The starting design was a 64-residue helical minibinder, modeled against a DUF4440 domain-containing protein from Bacteroidota. All structures and binding effects here are computational estimates, with no experiment behind them.

Target sequence: MTHLYSKLILFVLAVASQINVSAQSKPYTPVSPELYNTILQMDSLLFDAVNTGNVEKESAFFMKDLEFYHDKGGLDNYDRTIEKFKIMASSNTSLRRVLVKESVEVYPVKDYGAIQTGEHRFCQLVNGTLVNCGTFKFMHIWKKTDEGWKISRVISYDH

Starting binder: MSEVEKLLEYFEKNGKPEYYKILKKYAEKMSDESFEKAIEELKKALEANNIEAIDRVFKEYFPI

The binder's second helix and the following loop lay along the target helix running from Arg80 to Ser91. At one end, binder Glu18 hydrogen-bonded to target Thr93, Ser94 and Gln124. At the other, binder Lys29 and Asp32 formed salt bridges with target Glu83 and Arg80, respectively. The binder's fourth helix met target loops and strands, and its C-terminal Ile64 rested against target Val50, Met88, Leu95 and Phe122. Each trial was built on, and compared with, the best design up to that point, called the baseline.

## Trial 1: E18D+K59A

The binding prediction for E18D+K59A was much weaker than the baseline, with no reliable pose. Aspartate shortened the side chain that reached target Thr93, Ser94 and Gln124. Alanine removed most of a fourth-helix lysine that had lain against target Phe122, Asn132 and Phe136. Either change could have contributed.

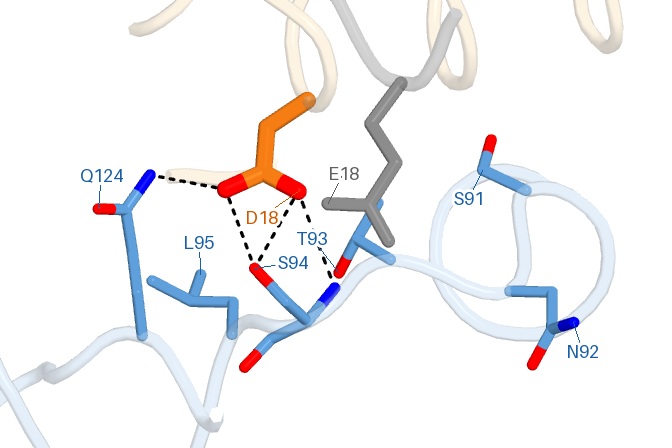
E18D near target Thr93, Ser94 and Gln124, with the old side chain in gray, the new one in orange and target residues in blue. The close-ups each come from a single predicted structure, whose polar contacts are dashed; a bond that most other predictions lack is treated as absent in the text.

## Trial 2: D32Y

The model suggested that D32Y left affinity far lower than before. No dependable complex emerged. Tyrosine is bulky and neutral, so losing the loop's salt bridge to target Arg80 was a plausible cause.

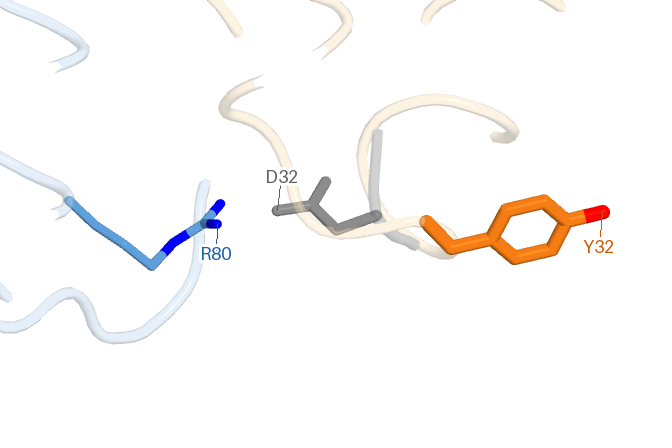
D32Y beside target Arg80, with the variant overlaid on the baseline pose.

## Trial 3: M30E+D32E

Given M30E+D32E, the variant was expected to fall well short of the baseline. Its placement was uncertain. Binder Met30 had packed against target Arg80, Glu83 and Lys84, and glutamate there could have brought a like charge near Glu83. Position 32 kept its charge but grew longer, and the two effects could not be separated.

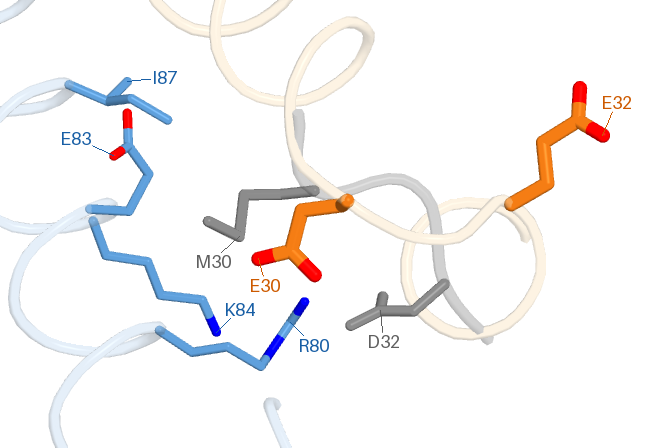
M30E+D32E near target Arg80, Glu83 and Lys84, superimposed on the baseline pose.

## Trial 4: D32M

Per the model, binding dropped sharply after D32M. Again there was no trustworthy pose. Methionine is slimmer and more flexible than tyrosine but equally unable to form a salt bridge with target Arg80, which pointed to a need for aspartate's charge or its fit in the loop.

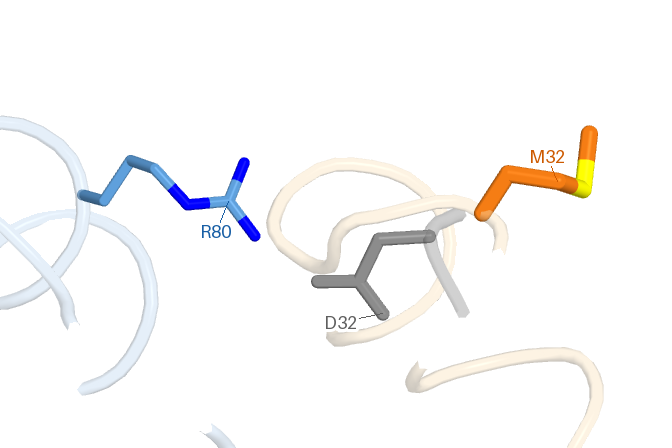
D32M next to target Arg80, shown in the baseline pose.

## Trial 5: M30L+E60Y

With M30L+E60Y in place, the binder was predicted to underperform the baseline by a wide margin. It found no convincing placement. Branched leucine may have fitted the target helix less well than flexible methionine, while tyrosine in the fourth helix gave up the salt bridge to target Lys72. Neither was tested alone.

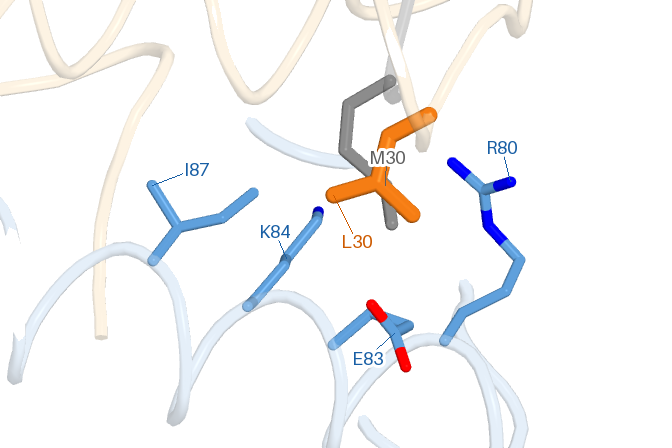
M30L with target Arg80, Glu83, Lys84 and Ile87.

## Trial 6: P63K

P63K was predicted to make a much poorer binder than the baseline. Binder Pro63, in the tail, had rested on target His70. Lysine may have placed a charge too close to the largely nonpolar surface around the tail, although without a reliable pose this remained a guess.

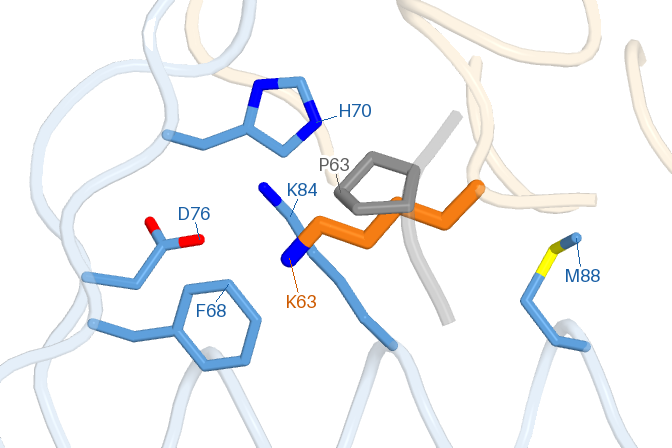
P63K near target Phe68, His70 and Met88, overlaid on the baseline pose.

## Trial 7: I64W

For I64W, the computed binding improved on the baseline. The terminal residue left target Val50, Met88 and Leu95, kept Phe122, and reached target Phe47, Phe62, Phe68 and Phe85. Its backbone also hydrogen-bonded to target Ser156 and His159. The large indole ring probably filled an aromatic pocket that isoleucine had not reached.

The rest of the tail adjusted, with binder Phe62 and Pro63 now touching target Met88 and the proline leaving His70. This variant became the baseline.

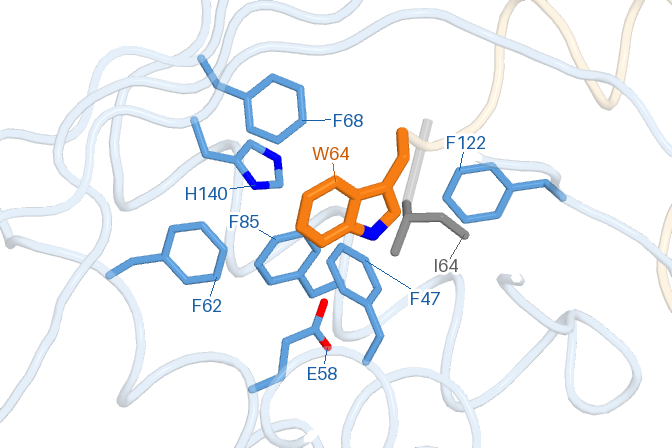
I64W among target Phe47, Phe62, Phe68, Phe85 and Phe122.

## Trial 8: E18G+Y61P

The model put affinity after E18G+Y61P far below the baseline. No pose could be trusted. Glycine removed the side chain that hydrogen-bonded to the target's Thr93 loop, and proline removed a ring that had lain on target Lys72. Both residues also tend to destabilize helices, so the binder's fold may have suffered.

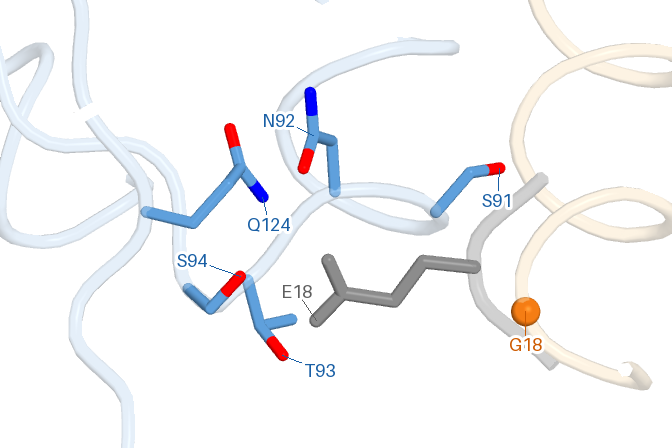
E18G near target Thr93, Ser94 and Gln124, placed on the baseline pose.

## Trial 9: E60D

With E60D, the variant was expected to roughly equal the baseline. The shorter acid kept the salt bridge to target Lys72 and the packing on His159, losing its contact with Phe136. That extra reach apparently mattered little, and Glu60 was retained.

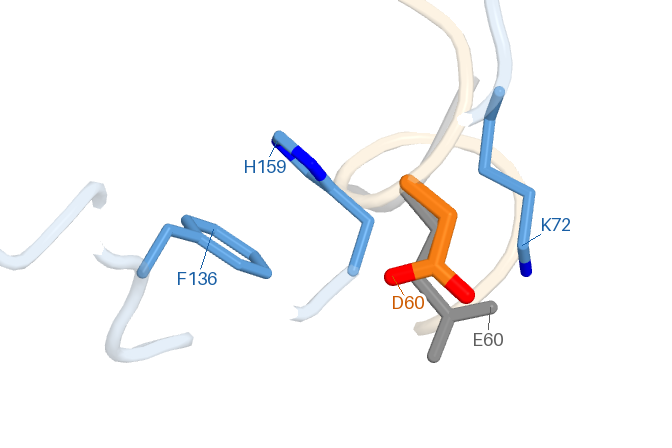
E60D with target Lys72, Phe136 and His159.

## Trial 10: K21R

Modeled binding moved neither up nor down appreciably after K21R. Arginine, on the second helix, still touched target Ser91 and added a hydrogen bond to its backbone. Meanwhile binder Glu18 lost contact with target Ser91 and its bond to the Thr93 backbone, perhaps offsetting the gain. The baseline kept Lys21.

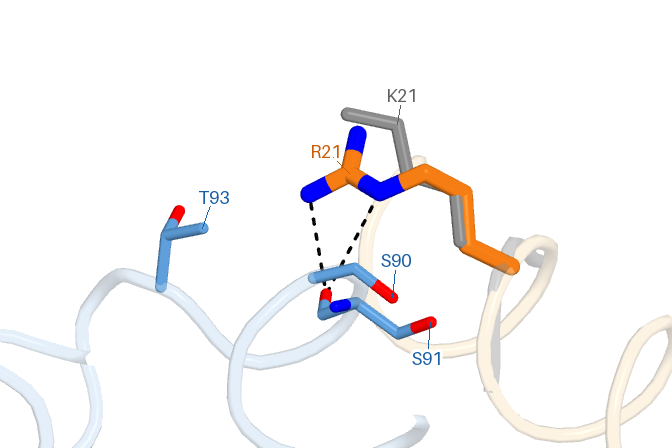
K21R beside target Ser90, Ser91 and Thr93.

## Trial 11: K59L+P63M

Carrying K59L+P63M, the binder was predicted to outperform the baseline. Binder Lys59 had hydrogen-bonded to target Asn132 and packed on Cys133 and Phe136. Leucine gave up that bond and lay against target Phe122, Asn132, Gly134 and Phe136. Binder Met63 kept the proline's contact with target Met88 and extended to Leu95 and Phe122, a patch Ile64 had once covered.

Methionine also has the backbone NH that proline lacks, and its backbone hydrogen-bonded to target His70. Binder Trp64 picked up target Leu46 and His120. Fuller hydrophobic coverage was a reasonable explanation, though neither mutation could be credited separately. Both were carried into the new baseline.

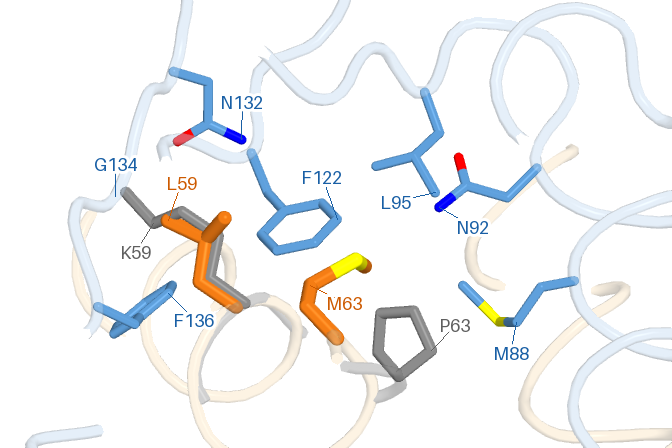
K59L+P63M against target Met88, Leu95, Phe122 and Phe136.

## Trial 12: K29L+R56D

K29L+R56D likely gave a poorer binder than the baseline, according to the model. Leucine on the second helix traded the salt bridge with target Glu83 for packing on Ile87. Binder Arg56 had only grazed target Gly134 and Phe136, and aspartate made no lasting contact. The lost salt bridge was the more obvious suspect.

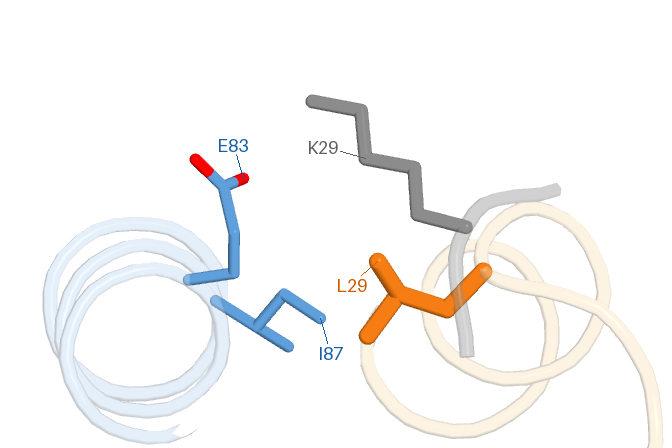
K29L near target Glu83 and Ile87.

## Trial 13: E60R

The binding prediction for E60R was essentially unchanged. Reversing the charge replaced the salt bridge to target Lys72 with a nearby like charge. However, arginine hydrogen-bonded to the target His159 backbone, and the binder's tail gained backbone bonds to target His120 and His159, which may have compensated. The salt bridge seemed dispensable on this baseline, but the mutation was not kept.

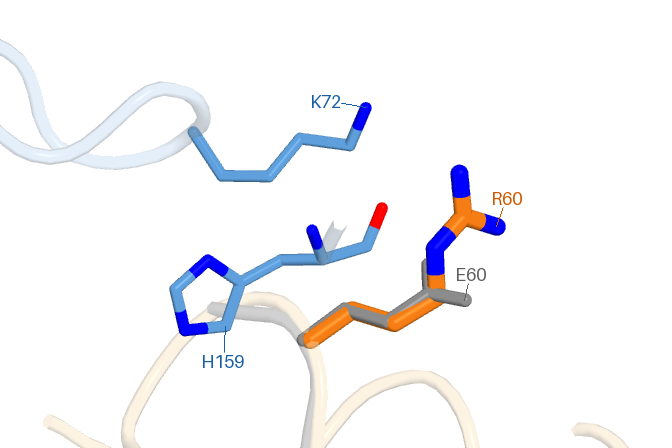
E60R with target Lys72 and His159.

## Trial 14: K29L+E52V

The model suggested that K29L+E52V lowered affinity a great deal. Leucine packed on target Glu83 and Lys84 with no salt bridge, and binder Glu18 lost some of its hold on target Ser91, Thr93 and Ser94. Neither glutamate nor valine at position 52, in the fourth helix, touched the target consistently, so the contacts did not fully explain the size of the drop.

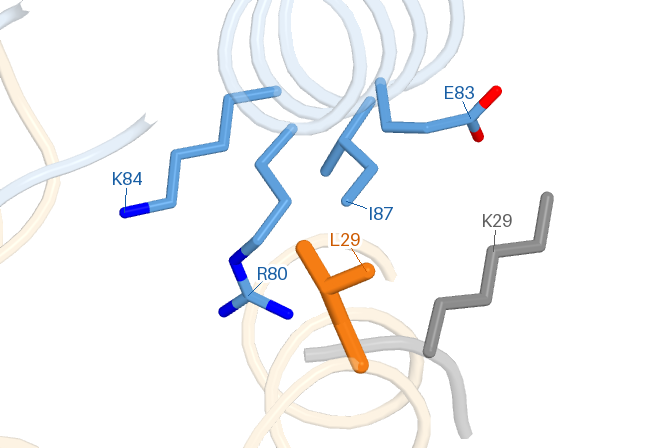
K29L alongside target Arg80, Glu83, Lys84 and Ile87.

## Trial 15: K16R+E18D

Given K16R+E18D, the variant was expected to bind about as well as the baseline. Aspartate kept only target Thr93 as a partner, while the new loop arginine brushed target Ser94 and Gln124, where lysine had made no lasting contact. The full Glu18 network therefore appeared nonessential here, possibly because the arginine or the remodeled tail made up for it. Neither mutation was adopted.

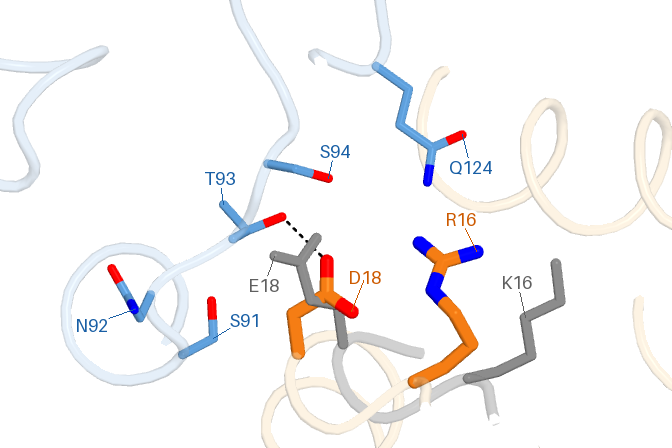
K16R+E18D near target Thr93, Ser94 and Gln124.

## Trial 16: K29L

Per the model, binding went down with K29L alone. Leucine touched target Arg80, Glu83 and Ile87 but could not pair with the Glu83 charge. This isolated a cost at position 29 and suggested that added packing was a poor substitute for the salt bridge.

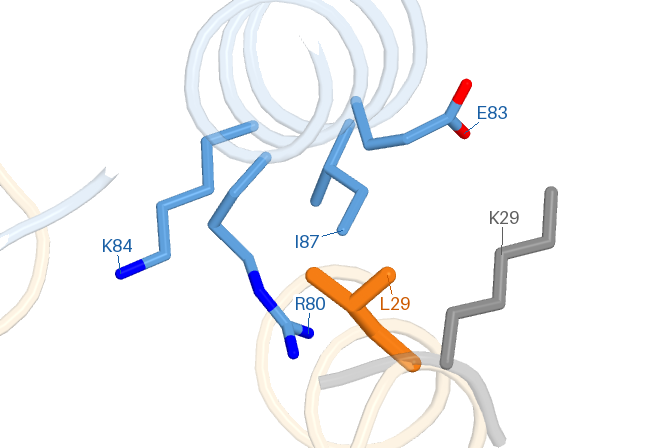
K29L with target Arg80, Glu83 and Ile87.

## Trial 17: K29L+D55T

With K29L+D55T, the binder was predicted to trail the baseline by a long way. Leucine again lost the salt bridge, although it packed on target Glu83 and Lys84 and its backbone bonded to Arg80. Position 55, in the fourth helix, shifted from target Asn132 to Gln124, and binder Glu18 lost contacts with target Ser91, Asn92 and the Thr93 backbone. The drop exceeded that of K29L alone, so threonine probably added to it, perhaps by altering how the binder sat.

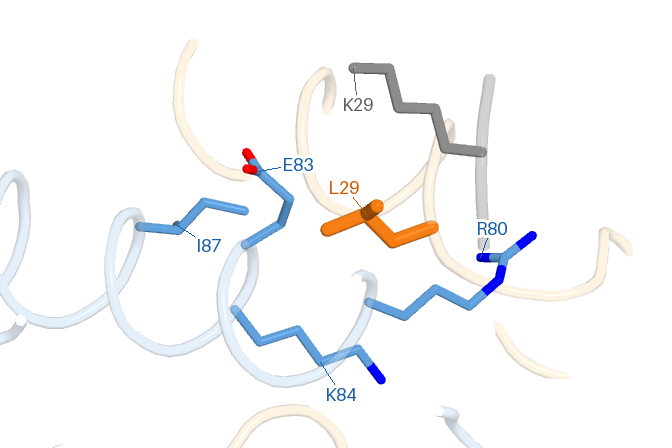
K29L near target Arg80, Glu83 and Lys84, with the baseline binder overlaid on the variant's pose.

## What the predictions favor

The best design came from trial 11 and carried K59L+P63M+I64W. It was predicted to bind far better than the start, with a confidently modeled interface.

Final binder: MSEVEKLLEYFEKNGKPEYYKILKKYAEKMSDESFEKAIEELKKALEANNIEAIDRVFLEYFMW

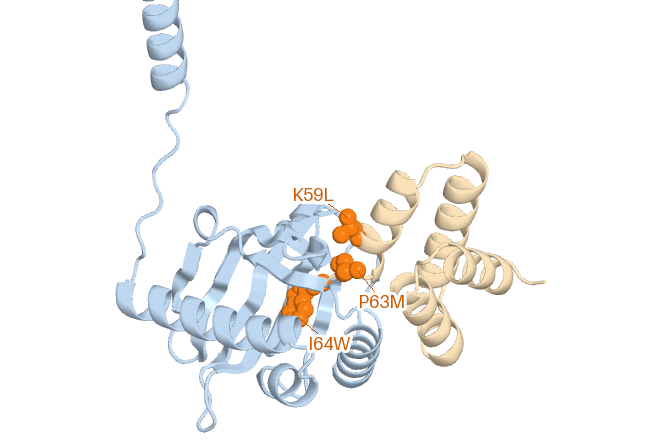
The final complex, with the target in pale blue, the binder in pale orange and the mutated side chains as orange spheres.

The predictions favored a hydrophobic C-terminal end. Position 64 suited a large aromatic side chain, with tryptophan sitting among the target's phenylalanines and hydrogen-bonding to target His140. Leu59 and Met63 together covered the neighboring surface around target Met88, Leu95, Phe122 and Phe136.

Along the target helix, the model preferred complementary charges, with binder Lys29 facing target Glu83 and binder Asp32 facing target Arg80. Met30 between them was best left alone, although it was only changed in combination. Position 18 appeared to suit an acid able to hydrogen-bond to target Thr93. There was more freedom at position 21, which accepted lysine or arginine, and at position 60, which accepted either charge.

The changes to avoid, on these predictions, were leucine at 29, uncharged hydrophobic residues at 32, lysine at 63, and the pairing of glycine at 18 with proline at 61 in the contact helices.